The target is a DUF3389 domain-containing protein from Shewanella: MVINFSQGKVILSQFEVQVRFNTSGITMYAMVEDIKFIDDALIMHADAGAVRWSLKLDSSEQIAMIREELGV

The starting binder is a nanobody (VHH): QVQLQESGGGVVGPGGSLRLACAFSGRTDDLDFIAWFRQTPGEERDFVAAIELDTGSPSYGDFVEGRFTITRDNAKNTVNLQMNFLKPEDTADYYCAAINLKSSGNAFQYWGQGTQVTVSS

Folding the sequences together gives this model.
């Protein structure tokens, strides 16, 4: 499943999340088990120990769609 | 426990600037984010800004529109919110909040008492 947002797209699969940005060649990866949300700040946070990233999304609707797809 | 104490609120004219500070203390080793929220009477809290403590990476609510800057002072265990080009719509109680993602659900756990910002025309 692909979710578009203002800076690019979030690509959801059974086991992992990818984020691709519109203007750079950067792709961020995380396993679903390493994803947490801060709903009232619209932040998706990934922490796999050595690699950590945060992404602010545009709306609560986007957060809800991602959470439902991941089952979290 | 984590303790949060806000300061820097006050009264300013439109277009003015204020700098809020949030001092955090107690069991702070596992905190991941500190954020600012604001609330007007009868309304829900609005997200203003957040900062990831170990990287300094900021996030902002859409209404901020580049007017506010959140930073961490690594030497003082404080997070600051520089607010520029203030509008009457920015009048609210401003709250500092903190979250430990390892022990929390999906919401900020620790809250300060708030500091009032008034932008009078």
């Amino acid at each position: 499943m692909v979710i578009n947002f203002s800076q690019g797209k979030v690509i959801l699969s059974q086991f992992e999340v990818q984020v691709r940005f519109n203007t750079s060649g950067i792709t961020m990866y995380a396993m679903v088990e390493d994803i947490k949300f801060i709903d009232d700040a619209l932040i998706m946070h990934a922490d796999a120990g050595a690699v950590r990233w945060s992404l602010k999304l545009d709306s609560s609707e986007q957060i809800a769609m991602i959470r439902e797809e991941l089952g979290v | 426990q984590v303790q949060l104490q806000e300061s820097g609120g006050g009264v300013v004219g439109p277009g003015g600037s204020l700098r809020l500070a949030c001092a955090f203390s107690g069991r702070t080793d596992d905190l991941d984010f500190i954020a600012w929220f604001r609330q007007t009477p009868g309304e829900e809290r609005d997200f203003v800004a957040a900062i990831e403590l170990d990287t300094g990476s900021p996030s902002y609510g859409d209404f901020v529109e580049g007017r506010f800057t959140i930073t961490r002072d690594n030497a003082k265990n404080t997070v600051n919110l520089q607010m520029n080009f203030l509008k009457p719509e920015d009048t609210a109680d401003y709250y500092c909040a903190a979250i430990n993602l390892k022990s929390s659900g999906n919401a900020f756990q620790y809250w300060g008492q708030g500091t009032q910002v008034t932008v009078s025309s």

Residues are numbered sequentially along each chain, not by an antibody scheme. Every structure and every effect on binding described here is a computational judgment, not a measurement.

The site is a patch of strands and loops. The target offers hydrophobic I38 and I43, polar H45 and S54, basic K36, R52 and K56, and a loop carrying D39, D40 and A41. In the starting complex, binder F33, I99, L101 and F108 gather around target I38, while binder D54 and D62 form salt bridges with target R52 and K56, respectively. Each step mutates the template, meaning the best design so far.

The first step is E52→D in CDR2, which is predicted to bind better than the starting template. The glutamate only grazes target H45, R52 and S54, whereas the aspartate lies against R52 and forms a salt bridge with it. Binder D32 also pairs with that arginine. The charge is unchanged, so the shorter side chain probably places its carboxylate more suitably. D52 enters the template.

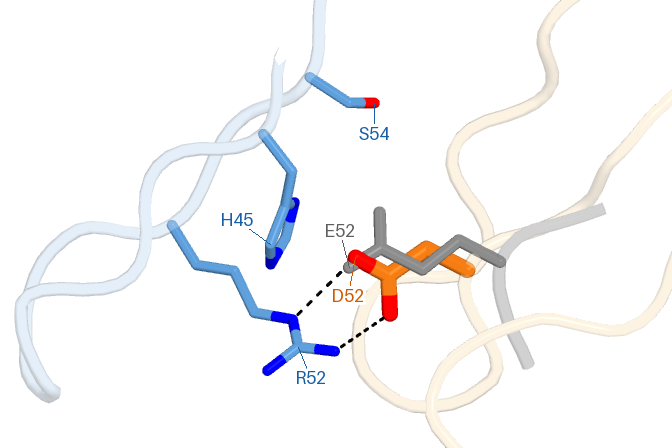
E52→D, with the old side chain in gray, the new one in orange, and target H45, R52 and S54 in blue. In every panel, a dashed line is a polar contact in that particular model; the discussion ignores those that don't recur across predictions.

With N106→G in CDR3, predicted binding holds about steady. The asparagine rests against target D39 and makes a main-chain hydrogen bond to its backbone. Glycine gives up the packing but keeps that bond, and the backbone of binder G105 picks up target R67. The side chain appears dispensable, though the template retains N106.

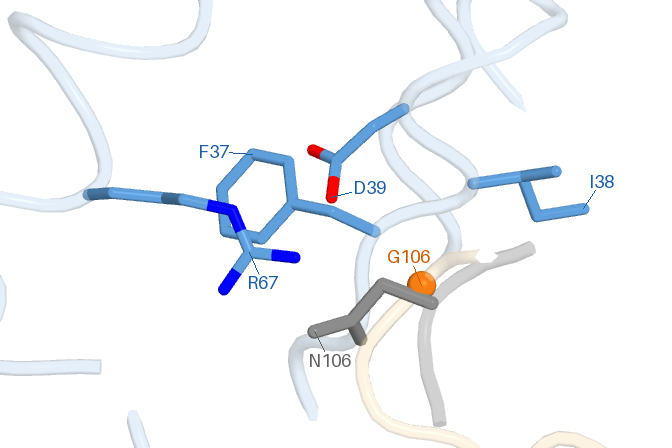
N106→G beside target F37, I38, D39 and R67.

Under D54→I + A107→R, computed affinity goes up. In CDR2, isoleucine gives up the salt bridge to target R52 but still lies against it, a reminder that arginine offers a packing surface as well as a charge. In CDR3, the new arginine settles against target D40, which alanine scarcely reaches, and binder N106 adds a hydrogen bond to target D39. Either mutation could be responsible, and both are carried forward.

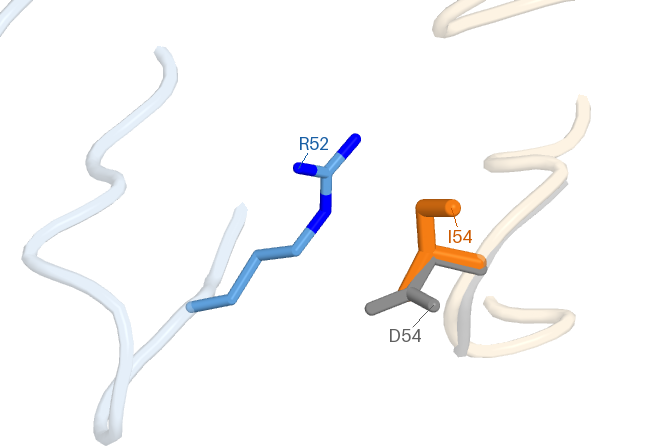
D54→I beside target R52.

The predicted effect of D32→Y in CDR1 is strongly detrimental. Tyrosine touches target H45 and R52 and hydrogen-bonds to the histidine, but the aspartate's salt bridge to R52 is gone. Binder L101 also loses its hold on target I38 and H45. The bulky ring seems to gain its contacts at the expense of more valuable ones, and D32 stays.

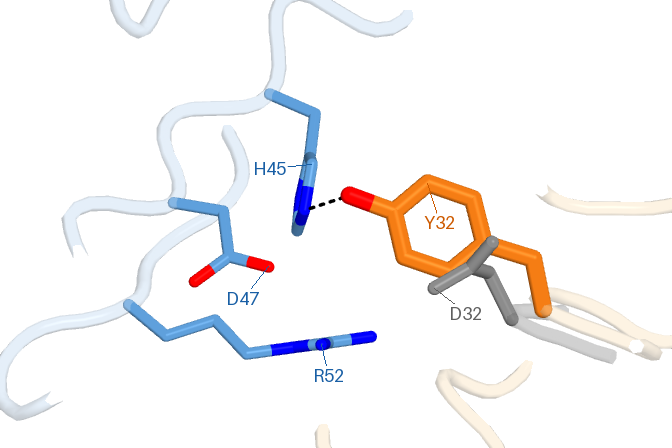
D32→Y with target H45, D47 and R52.

Relative to the template, which now carries I54 and R107, a repeat of N106→G is expected to bind about the same. The asparagine's packing and side-chain hydrogen bond with target D39 disappear, while the main-chain link survives. Binder F108 gains contact with target D40, and binder L101 loses its backbone bond to target K36. These changes may offset one another, and the template is unchanged.

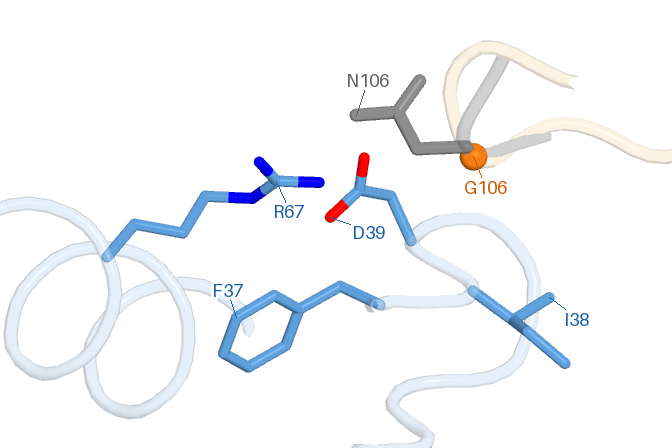
N106→G with target F37, I38, D39 and R67.

With D52→T, modelled binding weakens sharply. Neutral threonine cannot form the salt bridge to target R52 and merely brushes target S54. Binder D32, I54 and T55 lose their contacts with the arginine too. This suggests that binder D52 holds that flexible side chain where its neighbors can use it. The aspartate stays.

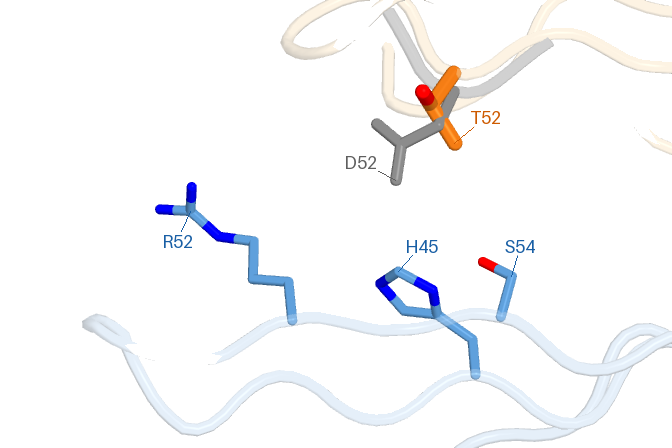
D52→T near target H45, R52 and S54.

Under F33→Y + S103→T + G105→K + N106→G, predicted affinity rises. In CDR1, tyrosine keeps the ring contacts with target I38 and H45, reaches target S54, and adds a hydrogen bond to H45. Its hydroxyl suits a spot where hydrophobic surface meets polar residues. In CDR3, G106 now bonds to the backbones of target D39 and D40, perhaps because glycine lets the loop bend more freely. Binder position 103 remains out of steady contact, and K105 only skims target D39 and R67.

Since N106→G alone has made little difference, Y33 is a plausible source of the gain, but the step does not isolate it. All four mutations enter the template.

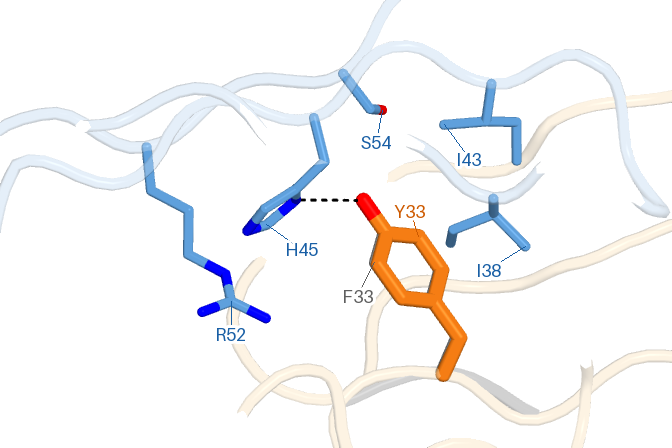
F33→Y among target I38, I43, H45, R52 and S54.

The computed effect of R107→K is roughly neutral. Lysine leans on target D40 just as arginine does, so the guanidinium group appears unnecessary at this CDR3 position. The template keeps R107.

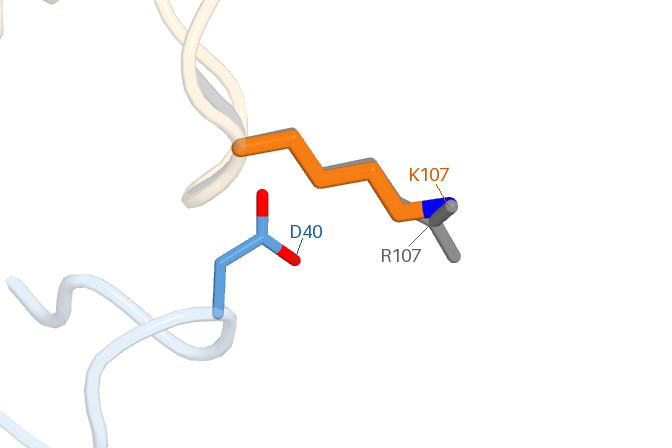
R107→K beside target D40.

Relative to the template, Y33→R is predicted to bind far worse. Arginine still touches target I38 and hydrogen-bonds to target H45 and S54, but it loses the ring's packing against those polar residues and brings positive charge close to target R52. Repulsion and poorer packing probably outweigh the hydrogen bonds. Binder L101 also loses its backbone bond to target K36. Y33 is retained.

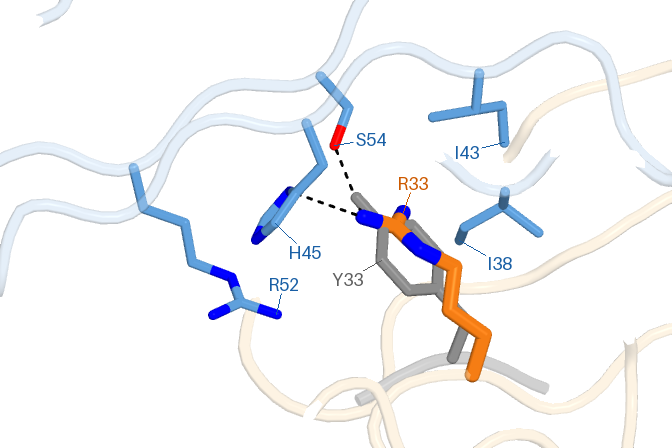
Y33→R among target I38, I43, H45, R52 and S54.

With K105→R, expected binding is little changed. Either side chain makes only glancing contact with target D39 and R67, as befits a CDR3 position at the rim of the interface. K105 remains in the template.

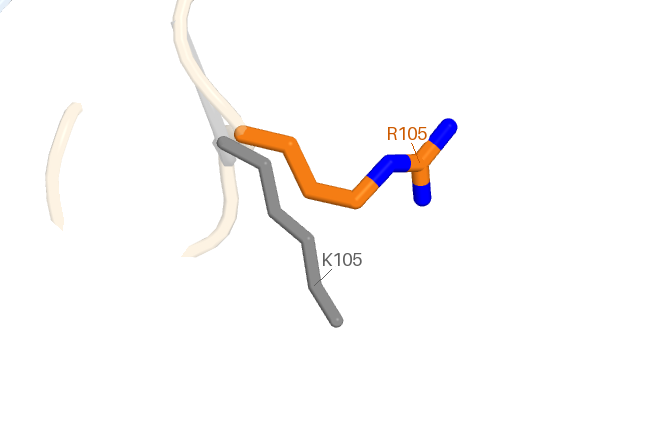
K105→R, with no target residue close enough to be drawn.

Under A50→S + L101→G + R107→Q + F108→Y, computed affinity falls steeply. In the template, A50 lies at the fringe of target I43, L101 covers target I38 and H45, R107 meets target D40, and F108 spans I38 and D40. The mutant cannot be placed reliably on the target, so its contacts offer no explanation. Removing the leucine side chain is a reasonable suspect, but the other mutations may contribute. None is kept.

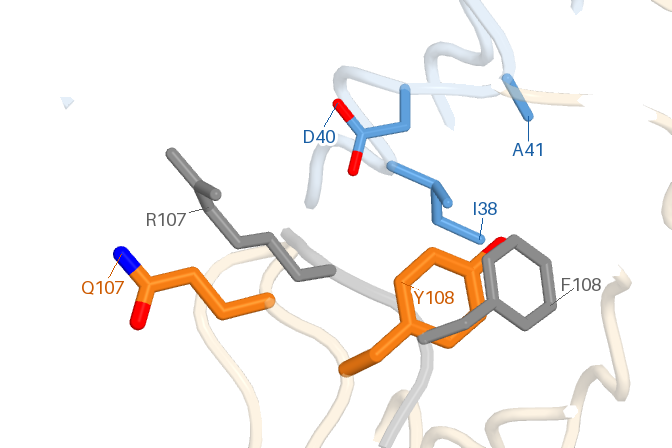
F108→Y and R107→Q with target I38, D40 and A41.

The modelled effect of Y33→D + L101→F is severely unfavorable. Aspartate retains contact with target I38 but loses the tyrosine's interactions with target H45 and S54. Phenylalanine lies across target K36, I38 and H45 without the leucine's backbone bond to K36, and binder G106 lets go of target D40. Losing one ring and fitting in another may each carry a cost. The template stands.

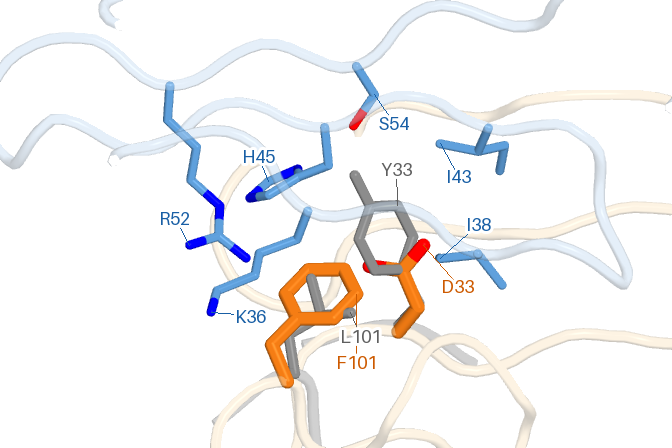
L101→F and Y33→D with target K36, I38, I43, H45, R52 and S54.

Compared with the template, D32→I + D52→Y + S59→R + L101→I is expected to bind much worse. The acidic partners of target R52 are gone: I32 makes no lasting contact, and Y52 simply rests against target H45 and R52. Binder R59 adds hydrogen bonding to target S54, while I101 keeps the hydrophobic contacts but loses the backbone bond to target K36. Lost charge pairing is a likely cause, given the single mutations at binder positions 32 and 52. The set is discarded.

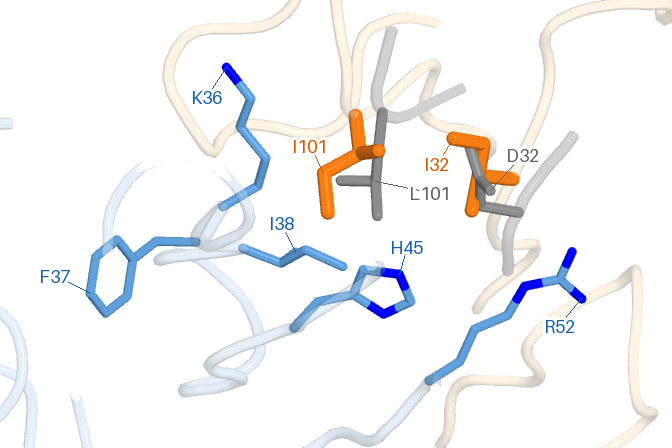
L101→I and D32→I with target K36, F37, I38, H45 and R52.

With I54→Y + S57→G + L101→Y + G106→I, predicted binding weakens greatly. The CDR2 contacts change little, as Y54 still meets target R52 and G57 loses only a faint touch on target S54. In CDR3, Y101 covers target K36, I38 and H45 but lacks the backbone bond to K36. Binder I106 stays bonded to target D39 but not D40, and binder F108 no longer presses against D40. The larger residues may unseat the loop, and the template is kept.

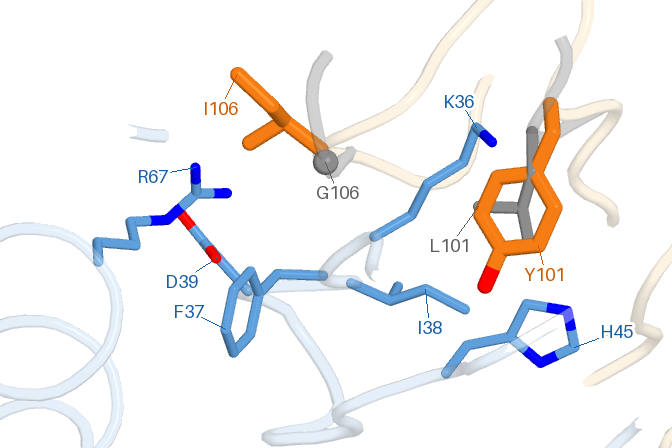
G106→I and L101→Y with target K36, F37, I38, D39, H45 and R67.

Under I99→P + L101→F, modelled affinity drops sharply. Both original CDR3 residues sit against target I38. No dependable bound arrangement emerges for the mutant, so there are no new contacts to interpret. Proline restricts the backbone and removes an amide hydrogen, which could distort the loop, but its effect cannot be separated from that of F101. Neither is adopted.

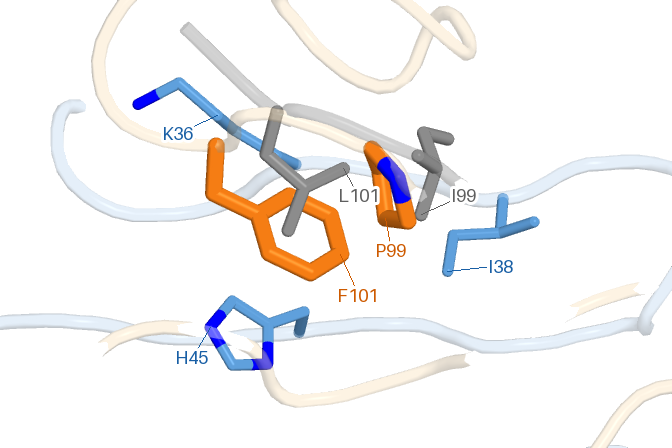
L101→F and I99→P near target K36, I38 and H45.

The predicted effect of Y33→F + I99→A + L101→F + G106→S is highly detrimental. F33 lacks the hydroxyl that bonds to target H45, A99 falls short of target I38, and F101 preserves packing but not the backbone bond to target K36. S106 loses the main-chain bonds to target D39 and D40, and binder R107 and F108 also disengage from D40. Much of the CDR3 grip appears to loosen at once. The template is unchanged.

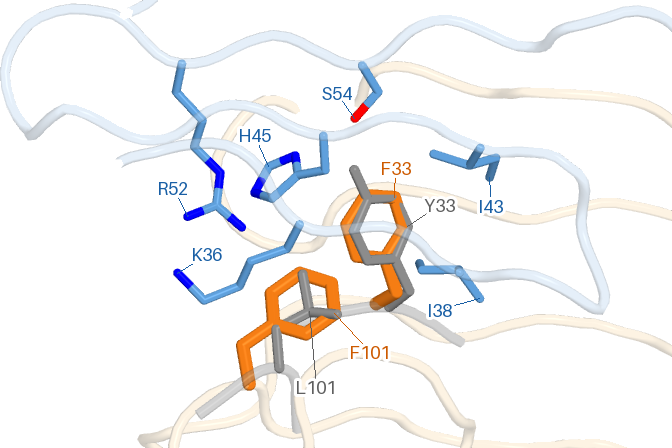
Y33→F and L101→F with target K36, I38, I43, H45, R52 and S54.

Relative to the template, R107→Q is predicted to bind about the same. Neutral glutamine rests on target D40 as arginine does, so a positive charge seems unnecessary even beside this acid. The result also makes Q107 an unlikely sole cause of the loss in the earlier combination containing it. R107 stays.

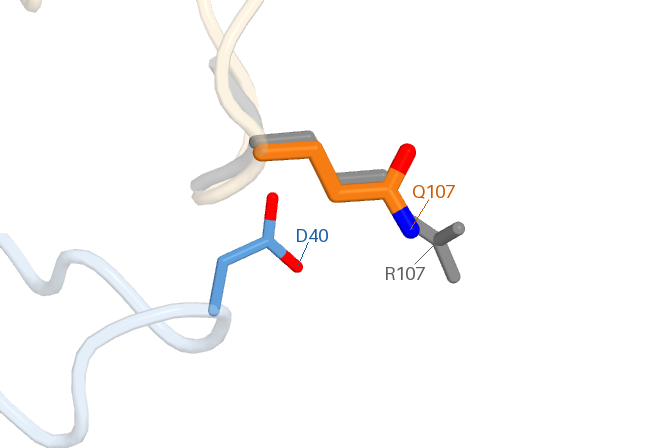
R107→Q beside target D40.

With A50→P + I54→N, computed binding weakens greatly. Proline makes fuller contact with target I43 than alanine does, and asparagine still lies against target R52, so these local contacts do not explain the loss. Elsewhere, binder S59 shifts from target I43 to S54, binder T55 leaves target R52, and the salt bridge from binder D62 to target K56 breaks. CDR2 may have been reshaped, possibly by the proline. Both mutations are dropped.

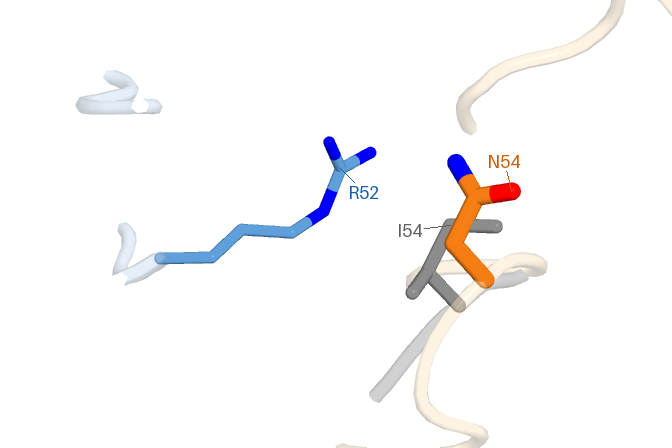
I54→N beside target R52.

Under I54→L + L101→S + K102→R + G106→S, expected affinity goes far down. L54 maintains contact with target R52, and R102 loses only a slight touch on target K36. S106 hydrogen-bonds to target D39 but gives up the backbone link to D40. Small, polar S101 abandons the leucine's packing against target I38 and H45 along with its bond to K36. That is plausibly the greatest cost, although it is not tested alone. None of these mutations is kept.

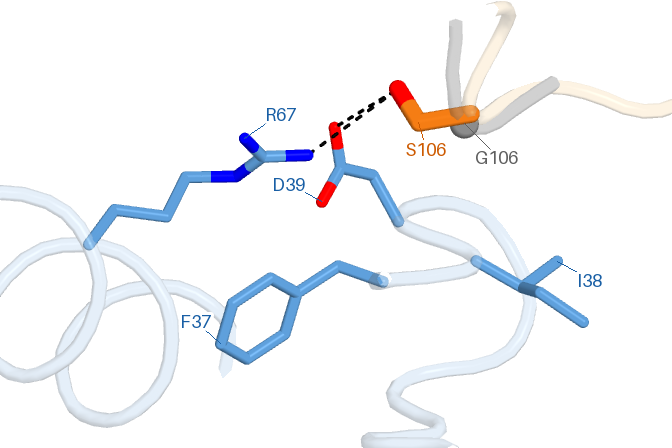
G106→S near target F37, I38, D39 and R67.

The best design carries F33→Y + E52→D + D54→I + S103→T + G105→K + N106→G + A107→R. It is predicted to bind far better than the starting nanobody, and its interface is modelled with confidence.

Its sequence is: QVQLQESGGGVVGPGGSLRLACAFSGRTDDLDYIAWFRQTPGEERDFVAAIDLITGSPSYGDFVEGRFTITRDNAKNTVNLQMNFLKPEDTADYYCAAINLKTSKGRFQYWGQGTQVTVSS

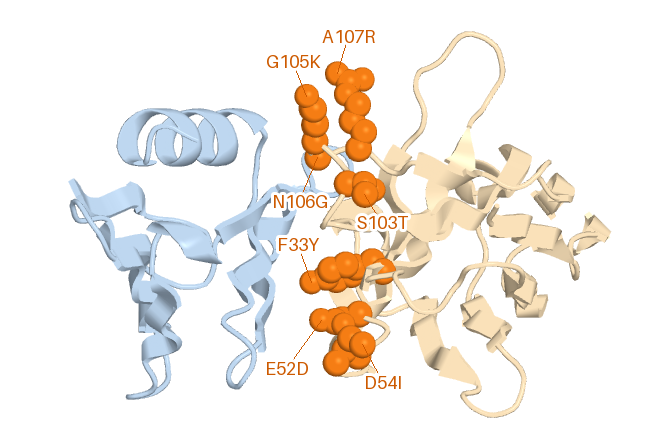
The final complex, with the target in pale blue, the binder in pale orange, and side chains that differ from the start as orange spheres.

The predictions favor a binder that meets target R52 with aspartates at positions 32 and 52, with I54 and T55 lying alongside. Around target I38 they favor a hydrophobic cluster of binder Y33, I99, L101 and F108, with the tyrosine also bonding to target H45. Every replacement of L101 fares much worse, though always in company with other mutations, so leucine is the prudent choice.

The target's D39 and D40 loop is held largely through the backbone, and glycine or asparagine suits binder position 106. Position 107 accepts arginine, lysine or glutamine, and position 105 accepts lysine or arginine. In the binder framework, F37 against target D40, F47 against target A41 and K56, and D62 paired with K56 complete the interface, although none is varied here. The predictions argue against removing the acids near target R52, placing a charge at binder position 33 and, less certainly, introducing proline at 50 or 99. They also warn against accepting new contacts that displace the salt bridges or the backbone bonds of CDR3.